# Reading a Nanobody Interface, One Mutant at a Time

The target was a CBM6 domain-containing protein from Streptomyces; CBM6 is a family of carbohydrate-binding modules. The chain studied may be a single domain of the full protein.

Target sequence: MLERGLAGADFDEQSGVAIVDRTKTAGDAVAPAHGGTAELVHRFCDFGAGVREVTARVAGEGTVELSLDGGPVLATLTLDTPTDGPYAYTDLTAGLVADGVHDVRLRLRGPLRLAHVGFSG

The binder was a nanobody of 122 residues, numbered here sequentially along the chain.

Starting binder sequence: QVQLVESGGGLVQAGGSLRLSCAASGSISNFFEMGWYRQAPGKQRELVAVIYGGRRTYYADSVEGRSTISSDNAKNTVYLQLSSLKPEDTAVYYCNAEVPDDDRPGEAVDYWGQGTQVTVSS

Predicted starting complex, target first:
């Protein structure tokens, strides 16, 4: 059940990702390592009867792309106005229509930190 | 392991300027961020300025407009230029870096310098 969303650092698989401080005092986030593209996979995400929206909690600047089950990109969340530093988080929202059980792939680009991904709908 | 060595602190008159340097023992182009924190007597350590994502900068409100953070990747050094200094800028200034952990792939480690004293007299 995805009622509480996905913590960025609780992935099942990753490529090019580092677990970093969410802030200097508490928590974890994920960031692209070495300035490249980073990918995360969260397996067996159950959207139940359906969701209509995805929200990413991010700081910095960059993009998060979401796809399911190896398919095409279904949502793109872009932080193109940098936040007030690498620890100043904001929520980005995009449409996403999905139901049932899927593997969620997140592709991260740029100097951003991703703390959490939520779904609603 | 990364070492960070601060320099450039000292005694300066109010209204004056200082340039702090932080030399890193590794290639800073691979770091997630580098920045400056300061701690005045009896106060908590506070962020002053950070450079991240290679070239993005952020400044605390207390030094906005009076400070510039920059990097020289060839020299693996980050600088903090402070101007229009005030007695309340008196503190130990610490360099910080968040760096990929060579021993634990996929994790990052914070390193801190030993600090350099800045004292601003009225």
């Amino acid at each position: 059940m995805l009622e509480r969303g996905l913590a960025g650092a609780d992935f099942d698989e990753q490529s090019g990702v580092a677990i970093v401080d969410r802030t200097k005092t508490a928590g974890d986030a994920v960031a692209p390592a070495h300035g490249g593209t980073a990918e995360l996979v969260h397996r067996f995400c159950d959207f139940g009867a359906g969701v209509r929206e995805v929200t990413a909690r991010v700081a910095g600047e960059g993009t998060v792309e979401l796809s399911l089950d190896g398919g095409p990109v279904l949502a793109t969340l872009t932080l193109d106005t940098p936040t007030d530093g690498p620890y100043a988080y904001t929520d980005l929202t995009a449409g996403l229509v999905a139901d049932g059980v899927h593997d969620v792939r997140l592709r991260l680009r740029g100097p951003l930190r991703l703390a959490h991904v939520g779904f609603s709908g | 392991q990364v070492q960070l060595v601060e320099s450039g602190g000292g005694l300066v008159q109010a209204g004056g300027s200082l340039r702090l340097s932080c030399a890193a023992s590794g290639s800073i182009s691979n770091f997630f961020e580098m920045g400056w924190y300061r701690q005045a007597p009896g106060k908590q350590r506070e962020l002053v300025a950070v450079i991240y994502g290679g070239r993005r900068t952020y400044y605390a409100d207390s030094v906005e407009g009076r400070s510039t953070i920059s990097s020289d990747n060839a020299k693996n050094t980050v600088y903090l230029q402070l101007s229009s200094l005030k007695p309340e800028d008196t503190a130990v200034y610490y360099c910080n870096a968040e760096v990929p952990d060579d021993d634990r792939p996929g994790e990052a480690v914070d390193y801190w310098g030993q600090g350099t004293q800045v004292t601003v007299s009225s």

The starting nanobody met a mixed site. The target's A18, V20 and A33 formed an apolar patch, with I19 offering its backbone. Beside it lay charge: K24 and R113 were basic, D21 acidic. A loop running through D84, G85, P86 and Y87 completed the site. On the binder, F32 and E33 in CDR1, Y52, R56 and Y58 in CDR2, and E98, G106, A108 and D110 in CDR3 did most of the work.

Every structure and every outcome below was computed by a prediction model; no assay measured any of it. Each mutant was built on the current lead, which changed only when a mutant was predicted to bind better.

## 1. Y58->Q and E98->I

Predicted binding to the target after Y58->Q with E98->I: reduced, tentatively. The current lead stayed. In it, Y58 packed against the target's D84 and G85, while E98 formed a salt bridge with R113, hydrogen-bonded to Y87 and to the backbone of D21, and packed on V20 and D21. The model could not place either new side chain reliably. Isoleucine carries no charge, so the loss of the R113 salt bridge probably contributed.

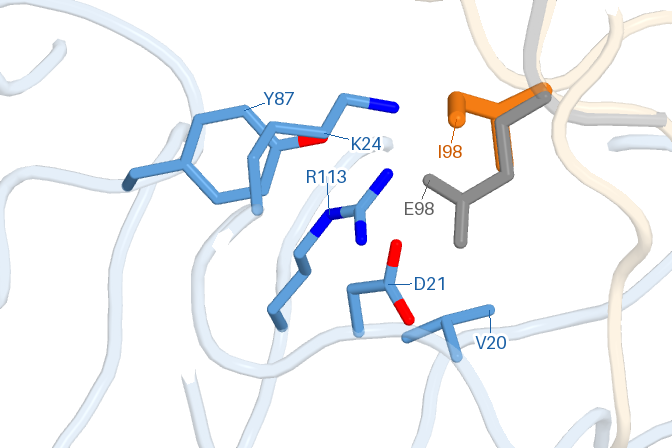
E98->I laid onto the earlier design's pose, with the old side chain in gray, the new one in orange and the target's V20, D21, K24, Y87 and R113 in blue. Here and below, any dashes link polar atoms that lie close in one sampled model; the text counts only contacts that most of the models share.

## 2. F32->Y, G53->R and R56->N

The flag on F32->Y, G53->R and R56->N together was a possible loss of predicted affinity, and the current lead was kept. F32 had packed on the target's A18, V20 and A33, G53 had only grazed P111, and R56 had paired with E61 and packed on P82. None of the replacements settled into a trustworthy position. Tyrosine's added hydroxyl may have sat poorly against the apolar patch, though three changes at once leave the cause open.

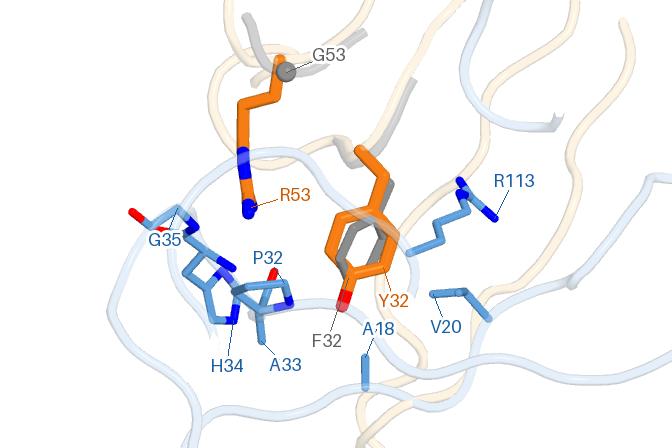
F32->Y and G53->R laid onto the earlier design's pose, with the target's A18, V20, P32, A33, H34, G35 and R113.

## 3. E33->G and Y58->Q

With E33->G and Y58->Q made, the binder was predicted to bind the target worse, so the current lead carried on. E33 had held salt bridges to the target's K24 and R113, along with a hydrogen bond and packing to Y87. Glycine has no side chain to do any of this, which probably hurt. Y58 had packed on D84 and G85. The mutant's own contacts could not be read with confidence.

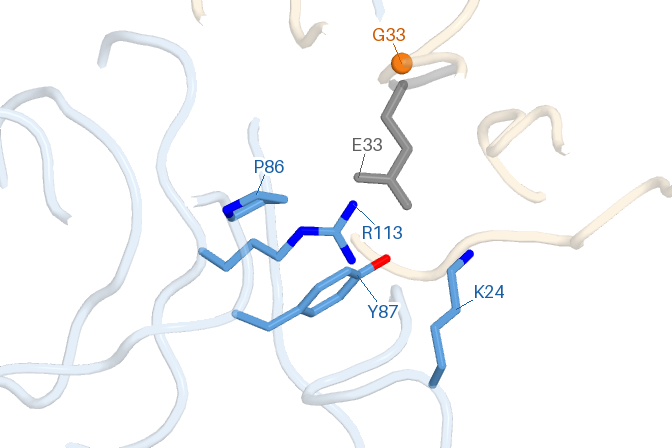
E33->G laid onto the earlier design's pose, with the target's K24, P86, Y87 and R113.

## 4. Y58->Q and D110->N

It would seem, by prediction, that Y58->Q with D110->N left affinity for the target lower; the current lead did not change. D110 had formed a salt bridge with the target's K24 while sitting close to the like-charged D21. Asparagine is similar in size but neutral, so it would have eased the repulsion only by giving up the attraction, perhaps a poor trade. Y58 again lost its aromatic ring beside D84 and G85, and neither new residue had a dependable pose.

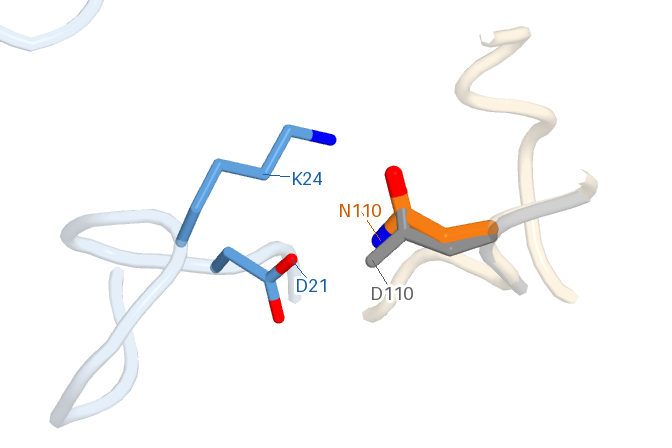
D110->N laid onto the earlier design's pose, with the target's D21 and K24.

## 5. F32->Y and R56->Q

Predicted binding to the target after F32->Y and R56->Q: reduced, tentatively, leaving the current lead in place. This mutant revisited two positions from trial 2, without the change at G53. F32 had lain against the target's A18, V20 and A33; R56 had bridged to E61 and packed on P82. The new placements were again too uncertain to interpret, so the contacts could not say which substitution mattered more.

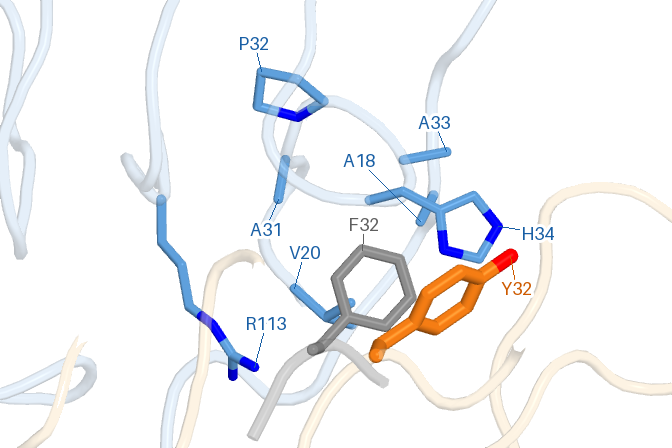
F32->Y, with the target's A18, V20, A31, P32, A33, H34 and R113.

## 6. F32->Q and Y58->K

F32->Q with Y58->K was flagged as a possible loss of predicted affinity, and the current lead remained. Glutamine replaced the aromatic ring that had covered the target's A18, V20 and A33. A polar side chain is likely a weak substitute on such an apolar patch. At position 58, lysine brought a positive charge towards D84, but the model gave no reliable pose in which to look for a new salt bridge.

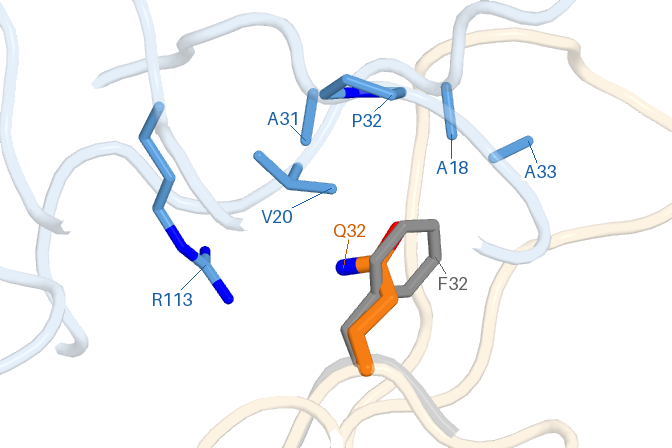
F32->Q laid onto the earlier design's pose, with the target's A18, V20, A31, P32, A33 and R113.

## 7. E33->D, Y58->N and D110->E

With E33->D, Y58->N and D110->E made, the binder was predicted to bind the target worse; the current lead stood. Two of these substitutions kept the negative charge and altered only the side chain's length. E33 had served the target's K24, R113 and Y87, and D110 had served K24. Charge alone may therefore not have been enough, but Y58 had also lost its ring, and the uncertain pose prevented any finer reading.

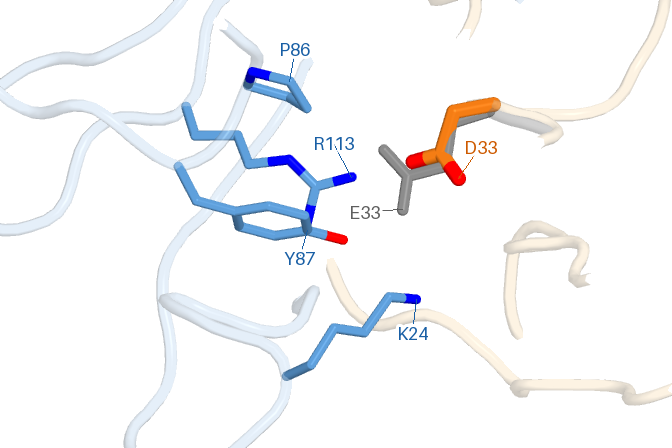
E33->D laid onto the earlier design's pose, with the target's K24, P86, Y87 and R113.

## 8. N30->S and A108->Y

It would seem, by prediction, that N30->S with A108->Y left affinity for the target higher, and this mutant became the current lead. A108 had packed on the target's V20 and shared a backbone-to-backbone hydrogen bond with I19. Y108 kept both and added packing on A18, so its larger aromatic side chain probably covered more of the apolar patch. N30 had merely brushed H34, and S30 made no lasting contact. Elsewhere, Y58 gained packing on P86 while F32 lost A33.

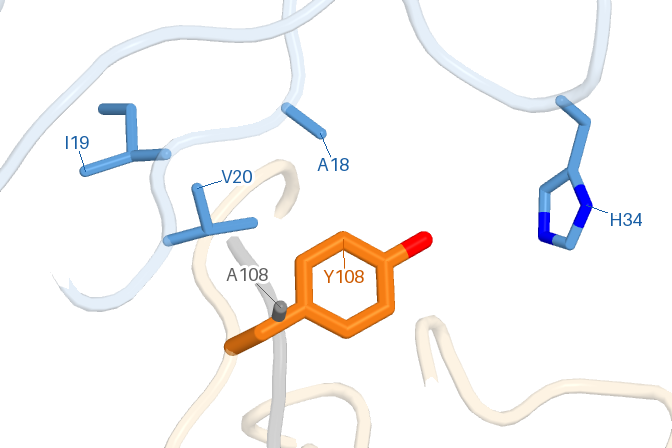
A108->Y, with the target's A18, I19, V20 and H34.

## 9. Y58->D and G106->R

Predicted binding to the target after Y58->D and G106->R: greatly reduced, tentatively. The current lead was retained. Its Y58 packed on the target's D84, G85 and P86 and hydrogen-bonded to the backbone of D84. Aspartate removed the ring and set a negative charge near acidic D84, a likely source of repulsion. G106 had shared a backbone-to-backbone hydrogen bond with I19. No sound pose emerged for the mutant, and the two effects could not be separated.

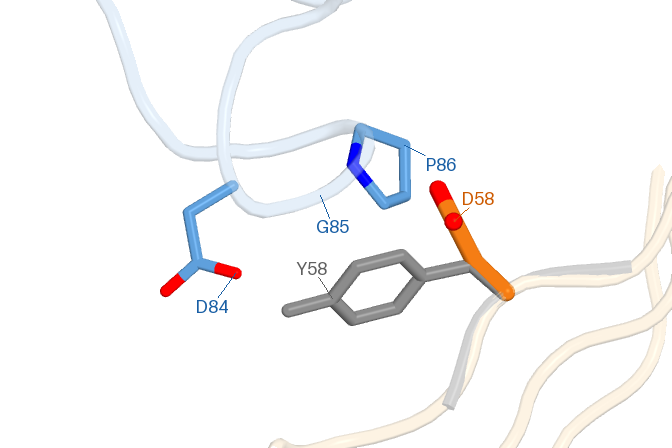
Y58->D laid onto the earlier design's pose, with the target's D84, G85 and P86.

## 10. Y52->R and Y58->F

The flag on Y52->R and Y58->F was a possible large loss of predicted affinity, so the current lead held. Y52 had packed on the target's P111. Arginine exchanged that aromatic surface for a flexible, charged chain, probably a poorer partner for proline. Phenylalanine kept the ring at position 58 but lacked the hydroxyl of Y58, which had bonded to the backbone of D84. Neither newcomer was confidently placed.

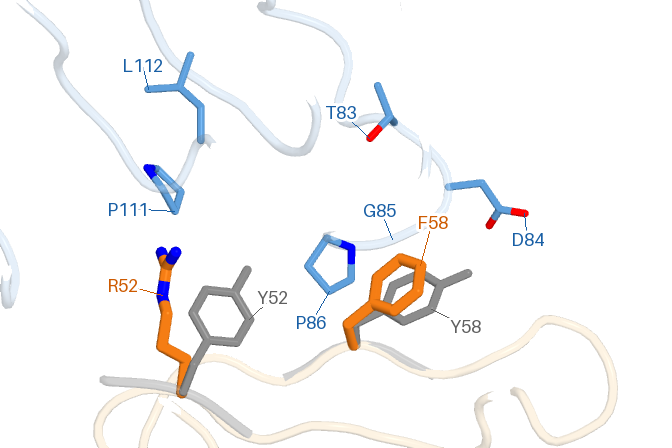
Y52->R and Y58->F laid onto the earlier design's pose, with the target's T83, D84, G85, P86, P111 and L112.

## 11. S30->N, Y52->W and G106->P

With S30->N, Y52->W and G106->P made, the binder was predicted to bind the target better, and the mutant became the current lead. W52 kept the packing on the target's P111 and added P86; its broader aromatic surface probably helped. P106 added packing on Q14 and I19 while the backbone bond to I19 survived. Position 30 returned to asparagine and touched nothing steadily in either form. There were costs: F32 exchanged A18 for R113, Y58 lost its bond to the backbone of D84, and E98 lost its bond to Y87.

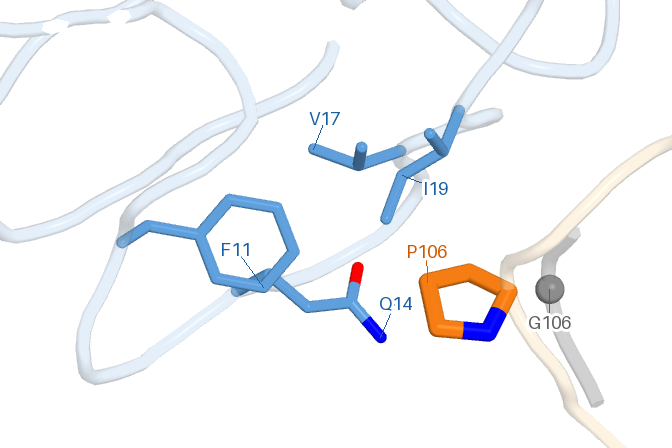
G106->P, with the target's F11, Q14, V17 and I19.

## 12. E33->K and Y58->A

It would seem, by prediction, that E33->K with Y58->A left affinity for the target far lower, and the current lead was unchanged. E33 had been paired with the target's K24 and R113 and had also bonded to and packed on Y87. Lysine reversed the charge, so repulsion from those two basic residues was a likely problem. Alanine, meanwhile, was too small to replace the ring of Y58 across D84, G85 and P86. The model offered no firm pose.

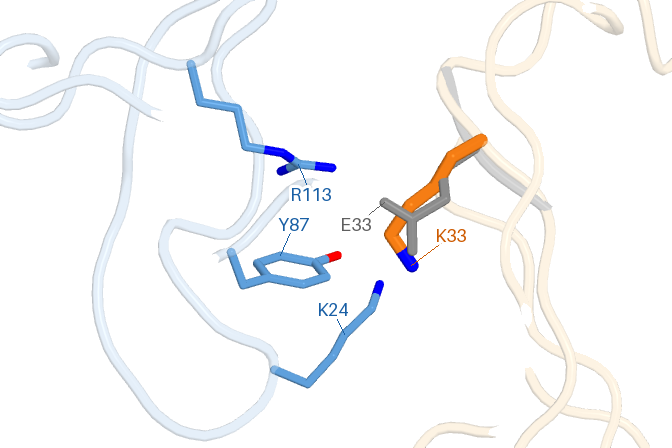
E33->K laid onto the earlier design's pose, with the target's K24, Y87 and R113.

## 13. P106->G and E107->L

Predicted binding to the target after P106->G and E107->L: about unchanged, tentatively. The current lead was not replaced. G106 gave up proline's packing on the target's Q14 and I19 but kept the backbone bond to I19. L107 packed on I19, as E107 had, and F32 regained A18. The small losses and gains may have cancelled, or neither substitution may have mattered much; the pair could not distinguish these.

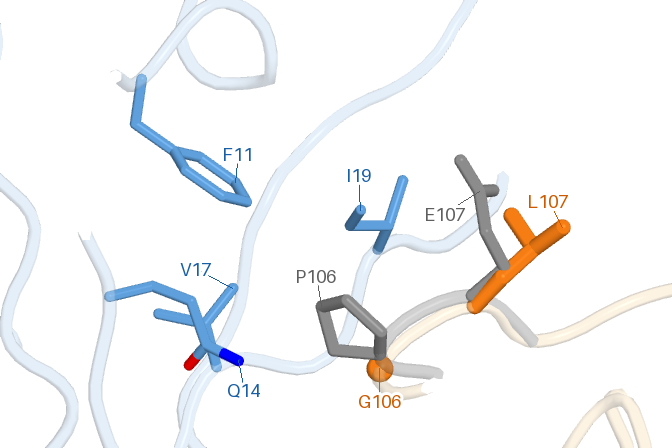
P106->G and E107->L, with the target's F11, Q14, V17 and I19.

## 14. E33->F, Y58->W and Y108->N

E33->F, Y58->W and Y108->N together were flagged as a possible large loss of predicted affinity, and the current lead stayed. Phenylalanine could pack but could not form salt bridges with the target's K24 and R113, a probable weakness. Tryptophan kept an aromatic group at position 58, yet that did not rescue the mutant. N108 replaced the tyrosine that had covered A18 and V20. With no credible pose, the blame could not be divided.

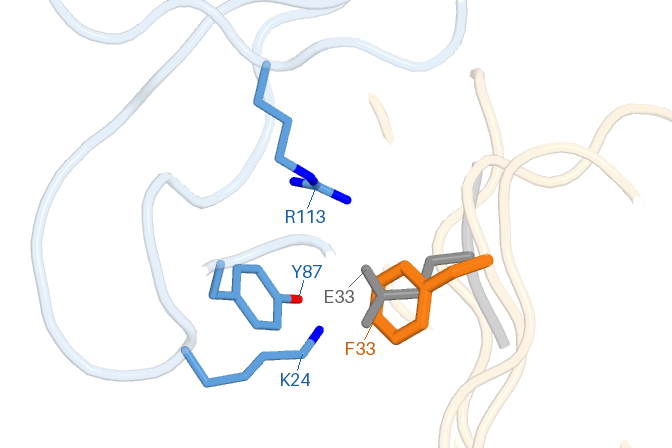
E33->F, with the target's K24, Y87 and R113.

## 15. R56->T and E107->Y

With R56->T and E107->Y made, the binder was predicted to bind the target better, and this mutant became the current lead. T56 kept R56's packing on the target's P111 but lost the salt bridge to E61. Y107 packed on I19, just as E107 had. On paper, then, the mutant lost a contact and gained none, so the listed contacts did not explain the improvement.

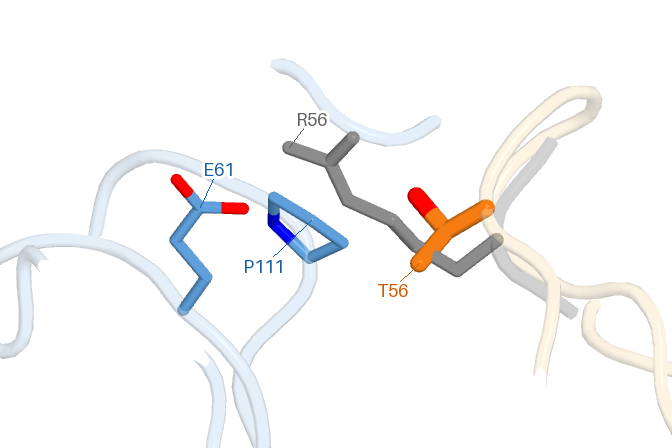
R56->T, with the target's E61 and P111.

## 16. W52->Y, Y107->L and D110->E

It would seem, by prediction, that W52->Y, Y107->L and D110->E left affinity for the target far lower; the current lead held. Y52 still packed on the target's P86 and P111 but lost W52's hydrogen bond to the backbone of P111. L107 no longer rested steadily on I19. E110 kept its charge but lost the packing and salt bridge to K24, so the longer acid probably fitted less well there. The binder's D61 also moved out of the like-charged neighborhood of D84, which offered no visible rescue.

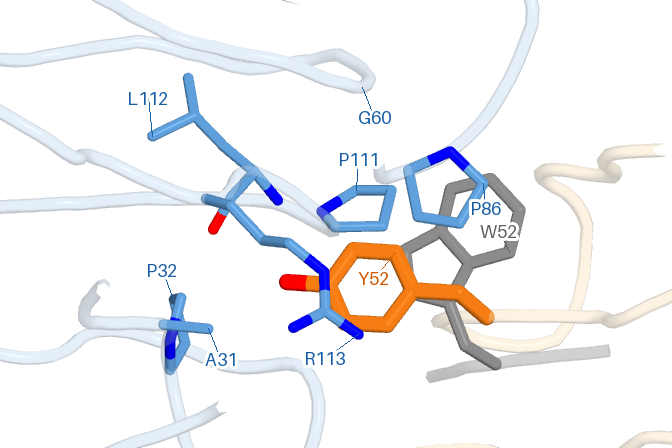
W52->Y, with the target's A31, P32, G60, P86, P111, L112 and R113.

## 17. Y58->F, E98->Y and P106->L

Predicted binding to the target after Y58->F, E98->Y and P106->L: greatly reduced, tentatively. The current lead remained. E98 had bridged to the target's K24 and R113; neutral tyrosine could not, and probably weakened the site despite a new hydrogen bond to D21. F58 kept G85 and P86 but lost D84. L106 held every contact of P106 and added F11. F32 regained A18, while E33 lost its bridge to K24 and W52 its bond to the backbone of P111.

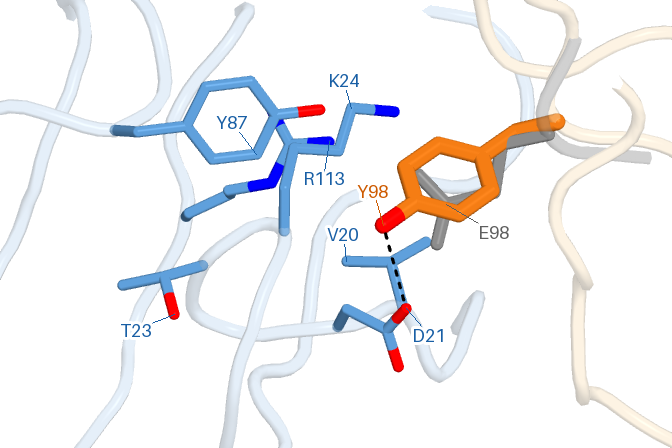
E98->Y, with the target's V20, D21, T23, K24, Y87 and R113.

## 18. Y58->D and D110->L

The flag on Y58->D and D110->L was a possible large loss of predicted affinity, and the current lead was kept. D58 made no stable contact with the target, where Y58 had packed on D84, G85 and P86. L110 packed on D21 and K24 but, being uncharged, could not keep the salt bridge to K24, a likely cost. W52 gained G60 but lost its bond to the backbone of P111, and E98 lost both its packing on D21 and its bridge to K24.

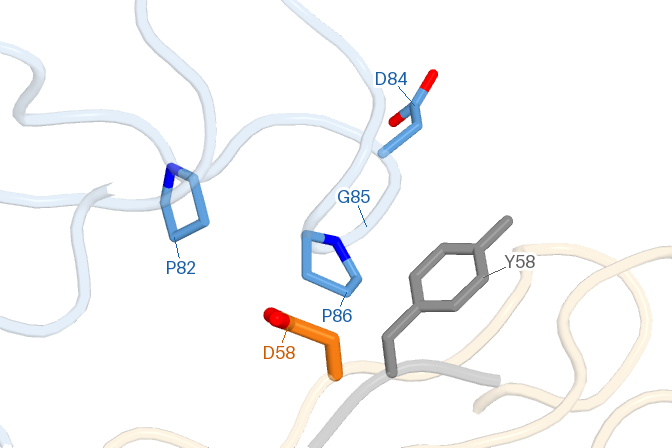
Y58->D, with the target's P82, D84, G85 and P86.

## The best design

The overall best was the mutant from trial 15, predicted to bind the target far better than the starting nanobody. It differed from the start by Y52->W, R56->T, G106->P, E107->Y and A108->Y.

Best binder sequence: QVQLVESGGGLVQAGGSLRLSCAASGSISNFFEMGWYRQAPGKQRELVAVIWGGRTTYYADSVEGRSTISSDNAKNTVYLQLSSLKPEDTAVYYCNAEVPDDDRPPYYVDYWGQGTQVTVSS

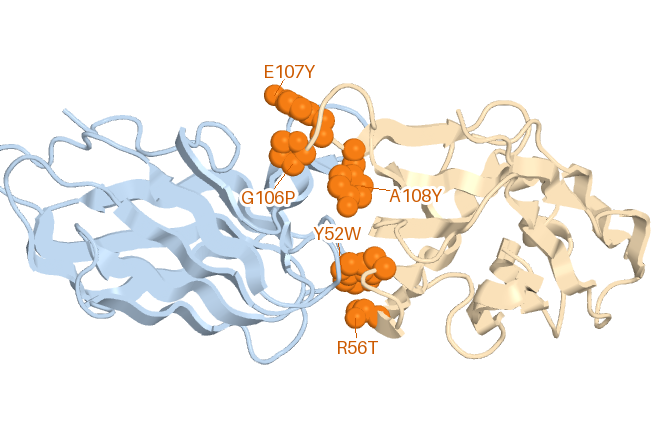
The whole final complex, with the target in pale blue, the binder in pale orange and the side chains that differ from the start as orange spheres.

## What this target wants from a binder

The predictions favored acids opposite the target's basic pair. E33 and E98 both bridged to K24 and R113, and D110 bridged to K24. Every mutant that altered one of these acids was predicted to be worse, including those that only changed an acid's length. Because other substitutions always came along, the cost of each remains uncertain.

They also favored aromatic side chains over the apolar and loop surfaces. F32 lay on V20, A31 and R113, and neither tyrosine nor glutamine appeared in a better mutant there. Y58 covered D84, G85 and P86, and every mutant that replaced it fell behind, even with another aromatic. Tryptophan at position 52 came with an improvement and reached both P86 and P111; arginine there is best avoided. Tyrosine at position 108 spread over A18 and V20, while asparagine there came with a large predicted loss.

Some positions were less clear. At 106, proline arrived with a gain, yet a return to glycine alongside E107->L was nearly neutral; arginine and leucine appeared only in much worse mutants. At 56 and 107, threonine and tyrosine came in together with a gain that the contacts did not explain. The safest plan the predictions favor is to keep the acids and the aromatic surfaces, avoid positive charge at 33 and negative charge at 58, and test the uncertain positions one at a time.